Scientist: The binder covers a mostly helical surface of YcgZ, a putative two-component-system connector protein from Mixta, where leucines lie among charged side chains.

The target is: MMQQQRWTPEAGCKPVQPYAMADSTIPTRQETLGQVVEDILRAGQSVNRKAICSRLLVKLDGAAGTEMETHYHGLLALVLGRE

The starting minibinder, which receives all the mutations, is: SAKEMIEKALELLEKGKLEEADKLFDEMYREGKEVFKNPDDDFSPEEQAEAAAVLAALSWRLFRRDVEKNGVPEEEALEGLKEEVREILRALNQ

Predicted starting complex, target first:
Amino acid sequence: MMQQQRWTPEAGCKPVQPYAMADSTIPTRQETLGQVVEDILRAGQSVNRKAICSRLLVKLDGAAGTEMETHYHGLLALVLGRE
Amino acid sequence: SAKEMIEKALELLEKGKLEEADKLFDEMYREGKEVFKNPDDDFSPEEQAEAAAVLAALSWRLFRRDVEKNGVPEEEALEGLKEEVREILRALNQ
Repeated sequence: MMQQQRWTPEAGCKPVQPYAMADSTIPTRQETLGQVVEDILRAGQSVNRKAICSRLLVKLDGAAGTEMETHYHGLLALVLGRE
Repeated sequence: SAKEMIEKALELLEKGKLEEADKLFDEMYREGKEVFKNPDDDFSPEEQAEAAAVLAALSWRLFRRDVEKNGVPEEEALEGLKEEVREILRALNQ
């Protein structure tokens, strides 16, 4: 994907992309929440905390025993206002 | 109530009664999950307590994974878990 800001003096230190994509199996919090919200909207449902948490719980149960479990747990805590 | 279950779970953790805590966290998860099955509205106050109980039960699940699979010392992990549950209760009391 072509970046609109190829470089700036400060961005040149650690710039390239907002995320470390190529080497990670764990998405960013923004990537997961974006996908969850998109899925809710495509289902014709209202976006609210309960809907987001419901989908995060399904993902968390499917990730039991993996490091993705920590990722989804942290997102659930964020949406429920603990963070 | 869900809040009372979270309080009891914390008490069991503080007394080191981890087998009893495990059973209670399992119950909290099973019962509290029901709040998410009809996501048409946001959380009522009662549902917030049930959602908090689910969050606490999931913190317990991560604690078990950390100790059993990732080699985290149990005593250190337990102190972290107790603090997480205290934070959950503090948020509910506001």

What does p.Asn70Arg/p.Gly80Lys do?

Colleague: It is predicted to improve binding and becomes the running best. Every structure and effect here is computed rather than measured. Binder Asn70 has no lasting contact, whereas arginine forms a salt bridge with target Glu67. That may help, though Lys80, which makes no stable target contact, could contribute indirectly.

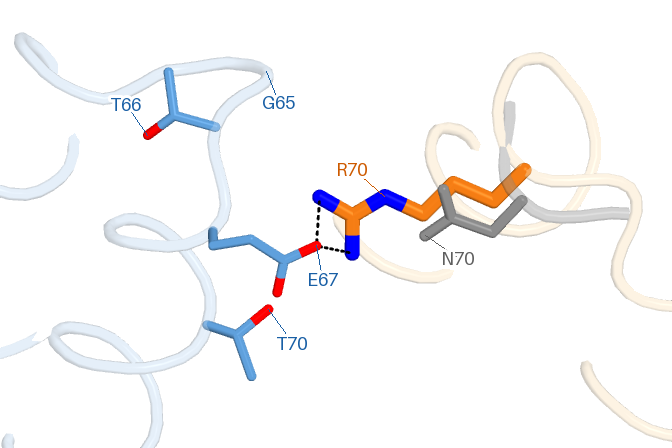
p.Asn70Arg near target Glu67 and Thr70, with the old side chain gray, the new orange and target residues blue. The close-ups each come from a single predicted structure, whose polar contacts are dashed; a bond that most other predictions lack is treated as absent in the text.

Scientist: What about adding p.Asp40Glu/p.Ala52Asn/p.Leu55Tyr?

Colleague: Binding is predicted to improve, so all three join the running best. Binder Tyr55 meets the same target residues as leucine: His73, Leu76, Ala77, Leu80 and Arg82. Its ring may fill that largely hydrophobic patch better. The binder's loop also gains hydrogen bonds, from Glu40's backbone to target Asn48 and from Asp42 to the backbone of target Arg49 and Lys50, so credit is uncertain.

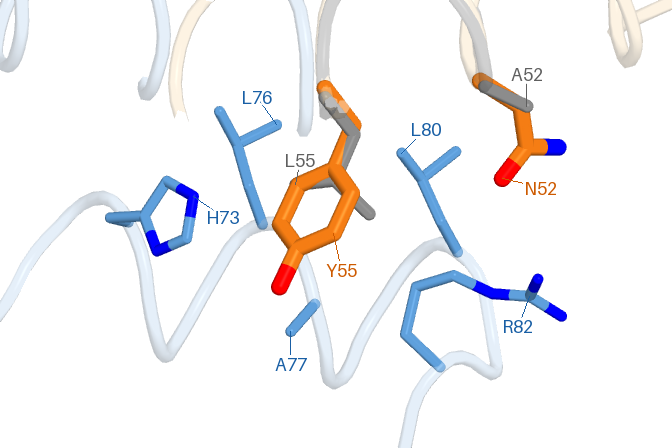
p.Leu55Tyr and p.Ala52Asn beside target His73, Leu76, Leu80 and Arg82.

Scientist: And p.Ala57Phe/p.Ser59Tyr/p.Lys69Gln?

Colleague: This mutant is predicted to impair binding severely, with no reliable placement on the target. Of the three original binder residues, only Ser59 makes steady contact, hydrogen bonding to target His73. Tyrosine may crowd that spot, or Phe57 may disturb the binder's fold.

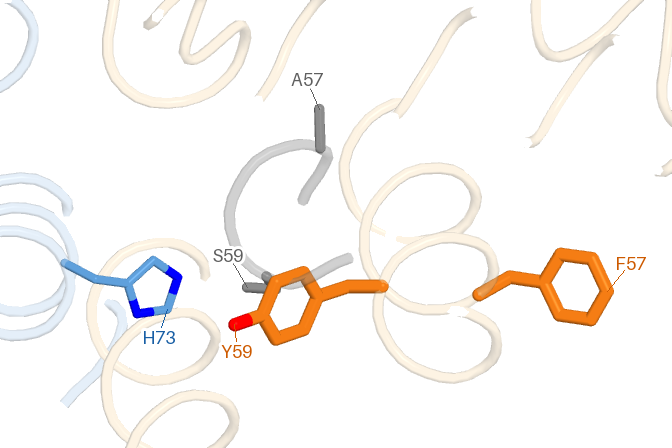
p.Ala57Phe and p.Ser59Tyr overlaid on the earlier pose, near target His73.

Scientist: How does p.Tyr29Lys/p.Arg65Leu fare?

Colleague: It is predicted to impair binding. Binder Lys29 replaces a hydrogen bond to target Asp61 with a salt bridge. Leu65, however, merely rests against target Gly65, giving up arginine's salt bridge to Glu69 and hydrogen bonds to Thr70 and the Thr66 backbone. That loss seems the likelier cause.

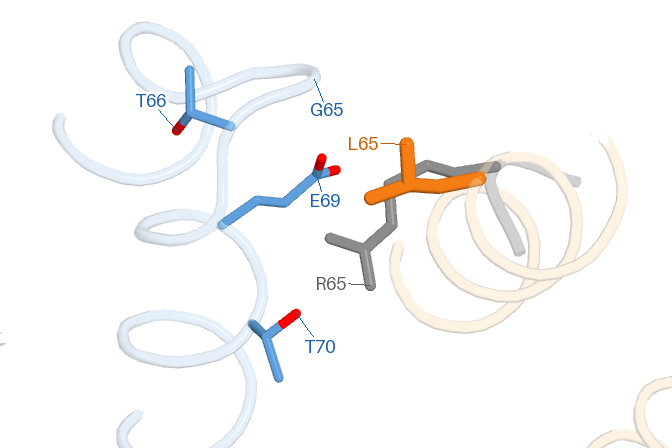
p.Arg65Leu beside target Gly65, Thr66, Glu69 and Thr70.

Scientist: What happens with p.Lys33Arg/p.Ser59Tyr?

Colleague: The pair is predicted to impair binding. Binder Arg33 preserves lysine's contacts with target Leu57 and Asp61. Tyr59 leans on target His73 without serine's hydrogen bonds, suggesting that a small polar residue fits better.

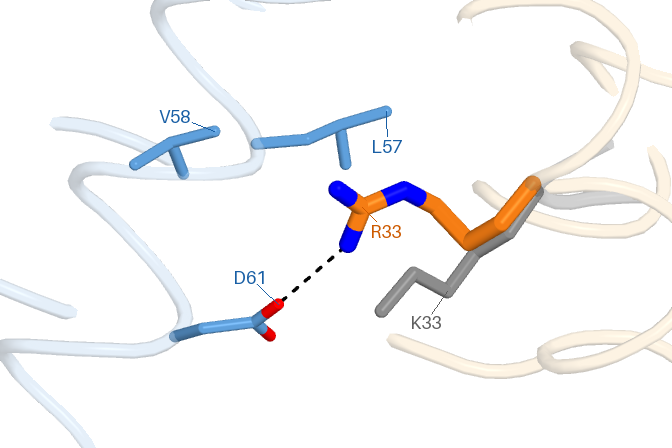
p.Lys33Arg beside target Leu57, Val58 and Asp61.

Scientist: And p.Leu58Ser/p.Arg65Leu?

Colleague: Binding is predicted to be greatly impaired, and the arrangement of the complex is uncertain. Binder Leu58 normally packs against target Leu60, a hydrophobic contact that serine would replace poorly. The earlier mutant containing p.Arg65Leu suffers less, hinting that Leu58 matters too.

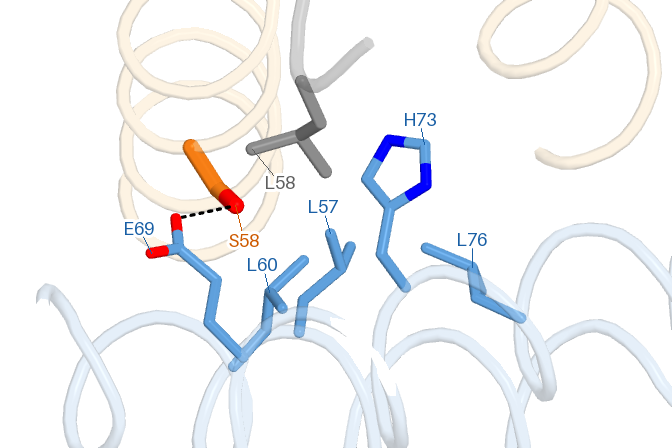
p.Leu58Ser near target Leu57, Leu60 and Leu76.

Scientist: What comes of p.Phe36Leu/p.Arg70Gln?

Colleague: Predicted binding is essentially unchanged, so the running best stays. Binder Leu36 trades the ring's packing against target Cys53, Ser54 and Leu57 for contact with Lys50, while Gln70 loses the bridge to target Glu67. New packing elsewhere may compensate, but neither original side chain looks indispensable.

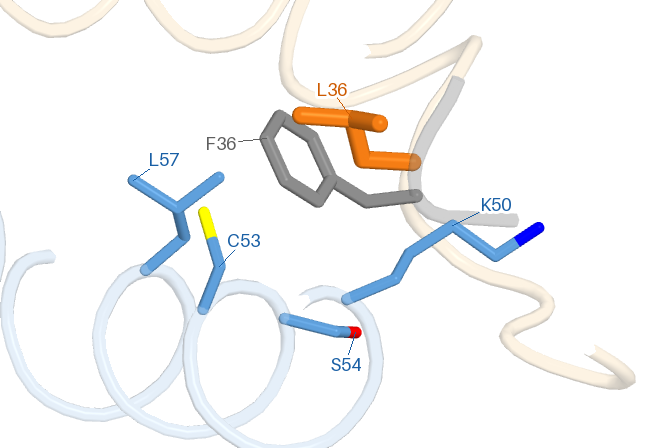
p.Phe36Leu beside target Lys50, Cys53, Ser54 and Leu57.

Scientist: How about p.Glu40Met/p.Phe43Tyr/p.Leu62Lys?

Colleague: These are predicted to impair binding sharply. Binder Met40 keeps the backbone bond to target Asn48, but Tyr43 loses target Cys53, and Lys62 puts a charge where leucine packs against target Glu69 and His73. Binder Tyr29 and Lys33 also release target Asp61. No single cause stands out.

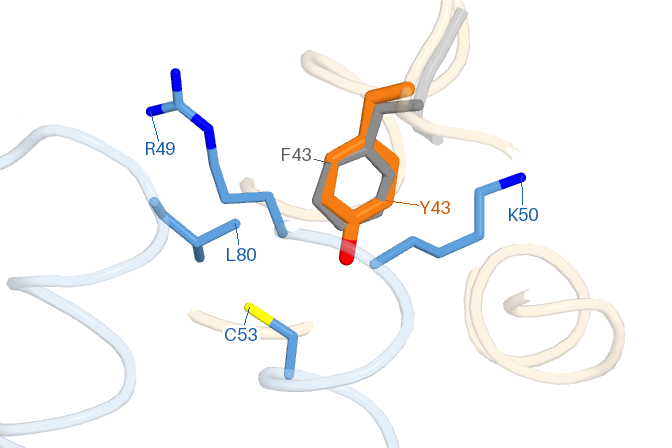
p.Phe43Tyr among target Arg49, Lys50, Cys53 and Leu80.

Scientist: And p.Phe36Ser/p.Glu47Asp/p.Arg70His?

Colleague: They are predicted to impair binding heavily, leaving no trustworthy model of the complex. In the binder, Ser36 lacks the hydrophobic bulk that leucine retains, the shorter Asp47 may struggle to reach target Lys50, and His70 is a poor charge partner for target Glu67. These remain guesses.

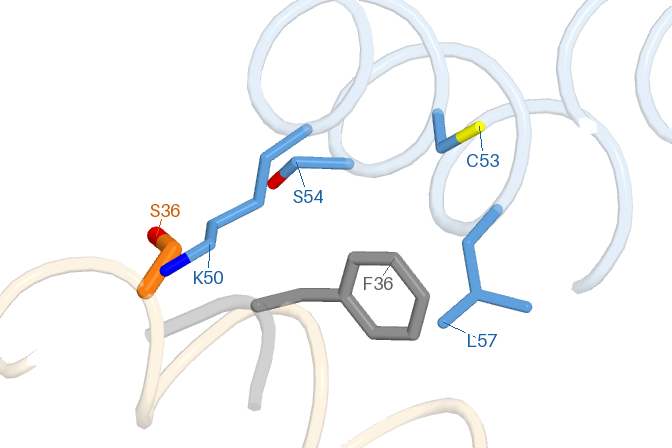
p.Phe36Ser overlaid on the earlier pose, near target Cys53, Ser54 and Leu57.

Scientist: What does p.Leu18Ile/p.Phe43Leu/p.Asn52Ala change?

Colleague: Predicted binding holds about level, and the mutations are not kept. Binder Leu43 retains target Lys50 but loses Arg49, Cys53 and Leu80. Binder Ala51 picks up target Leu80, perhaps compensating. Binder position 18 stays out of the interface, and 52 only grazes target Arg82 either way.

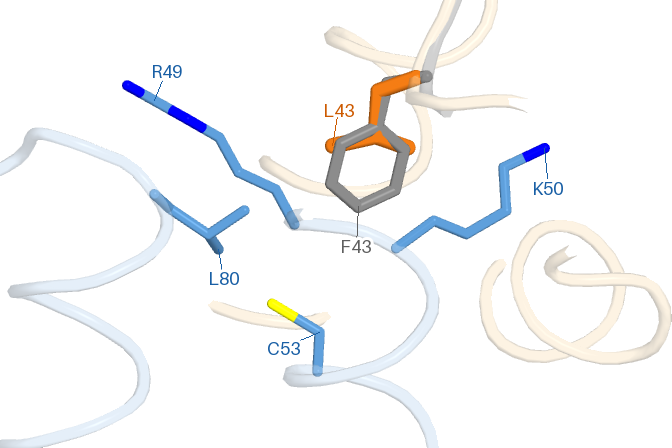
p.Phe43Leu beside target Arg49, Lys50, Cys53 and Leu80.

Scientist: And p.Lys33Ile/p.Phe43Glu/p.Arg65Ile?

Colleague: The combination is predicted to impair binding greatly. Binder Ile33 loses the bridge to target Asp61, and Ile65 touches target Glu69 without arginine's polar bonds. Binder Glu43 abandons phenylalanine's packing and only brushes target Arg49, so a negative charge seems no substitute for hydrophobic surface.

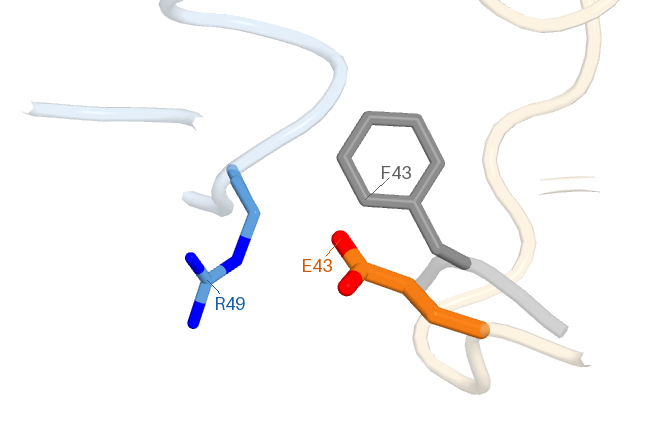
p.Phe43Glu near target Arg49, with the old binder overlaid on the new pose.

Scientist: What about p.Arg65Lys/p.Glu84Asp/p.Glu87Val?

Colleague: Binding is predicted to be strongly impaired, with no dependable binding position. Lysine keeps binder Arg65's charge but lacks its branched tip, which can bond to several partners. The two binder glutamates only skim target His73 and Arg82, though replacing them could unsettle their helix.

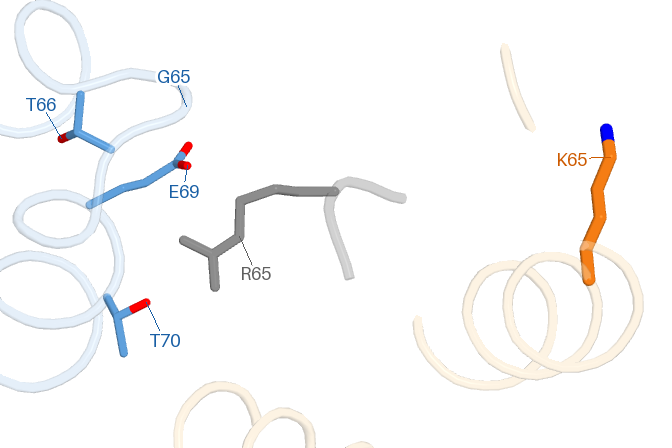
p.Arg65Lys overlaid on the earlier pose, near target Thr66, Glu69 and Thr70.

Scientist: How does p.Val54Tyr/p.Tyr55Trp/p.Leu62Ile do?

Colleague: It is predicted to impair binding. All three binder positions keep their partners, including target Leu57 for Tyr54, and Trp55 adds a hydrogen bond to target His73's backbone. Yet binder Tyr29 and Lys33 lose target Asp61, perhaps because the extra bulk shifts the helices.

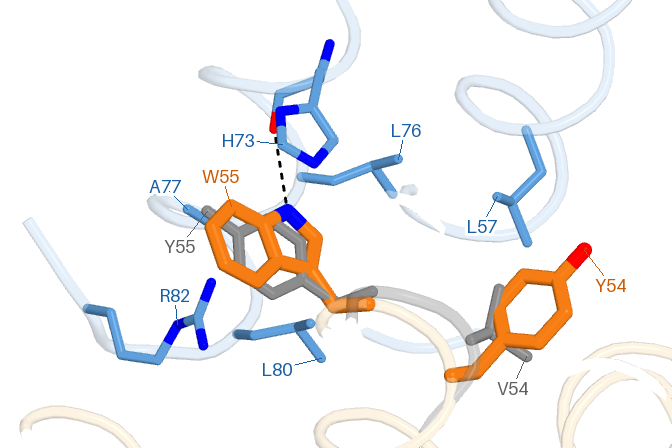
p.Tyr55Trp and p.Val54Tyr beside target Leu57, His73, Leu76 and Leu80.

Scientist: And p.Ser59Arg/p.Arg70Glu/p.Ala91Glu?

Colleague: This mutant is predicted to impair binding drastically and cannot be placed with confidence. Binder Arg59 may crowd target His73, and Glu70 could repel target Glu67. Binder Ala91 scarcely reaches target Arg82, so its replacement is hard to judge.

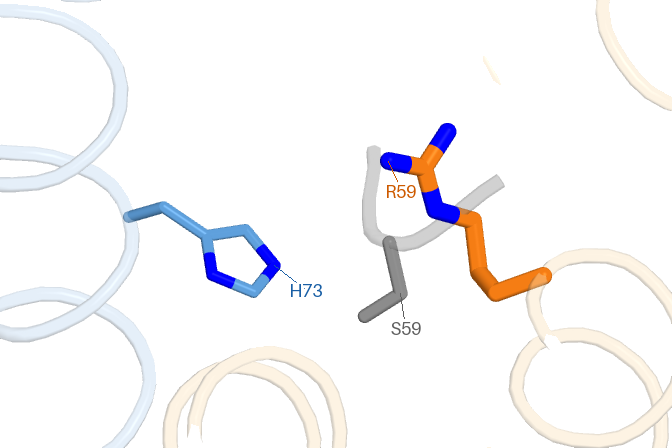
p.Ser59Arg overlaid on the earlier pose, near target His73.

Scientist: What follows from p.Tyr55Ile/p.Arg70Phe/p.Ala91Leu?

Colleague: Binding is predicted to be impaired. Binder Ile55 loses packing against target His73 and Ala77, though its backbone bonds to His73. Binder Phe70 touches target Glu67 without pairing charges. Leu91's new packing against target Arg82 apparently cannot make up the difference.

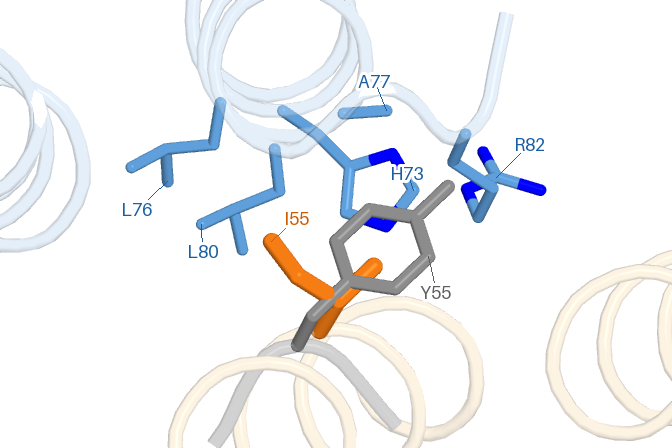
p.Tyr55Ile beside target His73, Leu76, Ala77, Leu80 and Arg82.

Scientist: And p.Tyr29Lys/p.Tyr55Leu/p.Ser59Tyr?

Colleague: Together they are predicted to impair binding severely. Binder Lys29 now hardly reaches target Asp61, Leu55 loses target His73 and Leu76, and Tyr59 keeps the backbone bond to His73 but loses serine's side-chain bond. These losses plausibly add up.

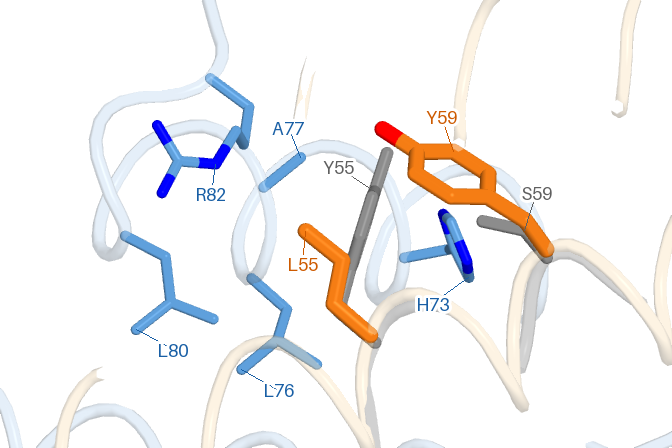
p.Tyr55Leu and p.Ser59Tyr beside target His73, Leu76 and Leu80.

Scientist: What about p.Pro39Lys/p.Tyr55Phe/p.Glu87Lys?

Colleague: It is predicted to improve binding and becomes the running best. Binder Phe55 keeps all of tyrosine's partners, so the hydroxyl seems unnecessary. Lys39 retains proline's contacts with target Asn48, Lys50 and Ala51, while Lys87 makes no lasting contact. Binder Asp42 gains a salt bridge to target Arg49, and Asn38 a backbone bond to target Lys50. Other loop contacts disappear, but the rearrangement may help overall.

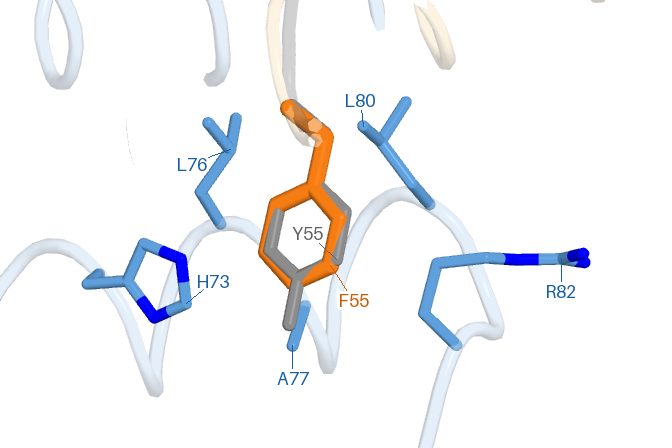
p.Tyr55Phe among target His73, Leu76, Ala77, Leu80 and Arg82.

Scientist: Which design is best overall?

Colleague: That one, with a confidently modelled interface and predicted binding greatly improved over the start. It carries p.Pro39Lys/p.Asp40Glu/p.Ala52Asn/p.Leu55Phe/p.Asn70Arg/p.Gly80Lys/p.Glu87Lys.

Its sequence is: SAKEMIEKALELLEKGKLEEADKLFDEMYREGKEVFKNKEDDFSPEEQAEANAVFAALSWRLFRRDVEKRGVPEEEALEKLKEEVRKILRALNQ

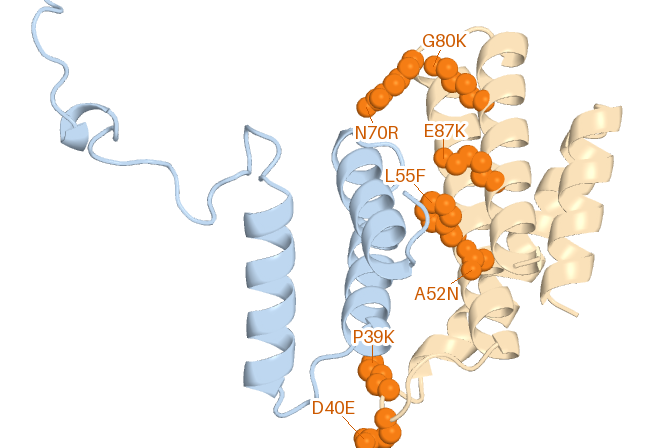
The final complex, with the target pale blue, the binder pale orange and side chains that differ from the start as orange spheres.

Scientist: So what does this target want from a binder?

Colleague: The predictions favor a hydrophobic center with polar edges, although no mutation is tested alone. Binder position 55 suits phenylalanine or tyrosine against the patch around target Leu76 and Leu80. Positions 36 and 43 suit phenylalanine, with leucine tolerated, and leucines at 58 and 62 look worth keeping.

Around that center, they favor a small hydrogen-bonding binder Ser59 beside target His73, and binder Arg65 reaching target Thr66 and Thr70. Binder Tyr29 and Arg61 hold target Asp61, while binder Asp42 and Glu47 complement target Arg49 and Lys50. Binder Arg70 looks less essential, since its salt bridge is absent from the final model.

The predictions argue against bulky residues at binder position 59, replacing Arg65 even with lysine, polar substitutions at the hydrophobic positions, and enlarging 54 and 55 together.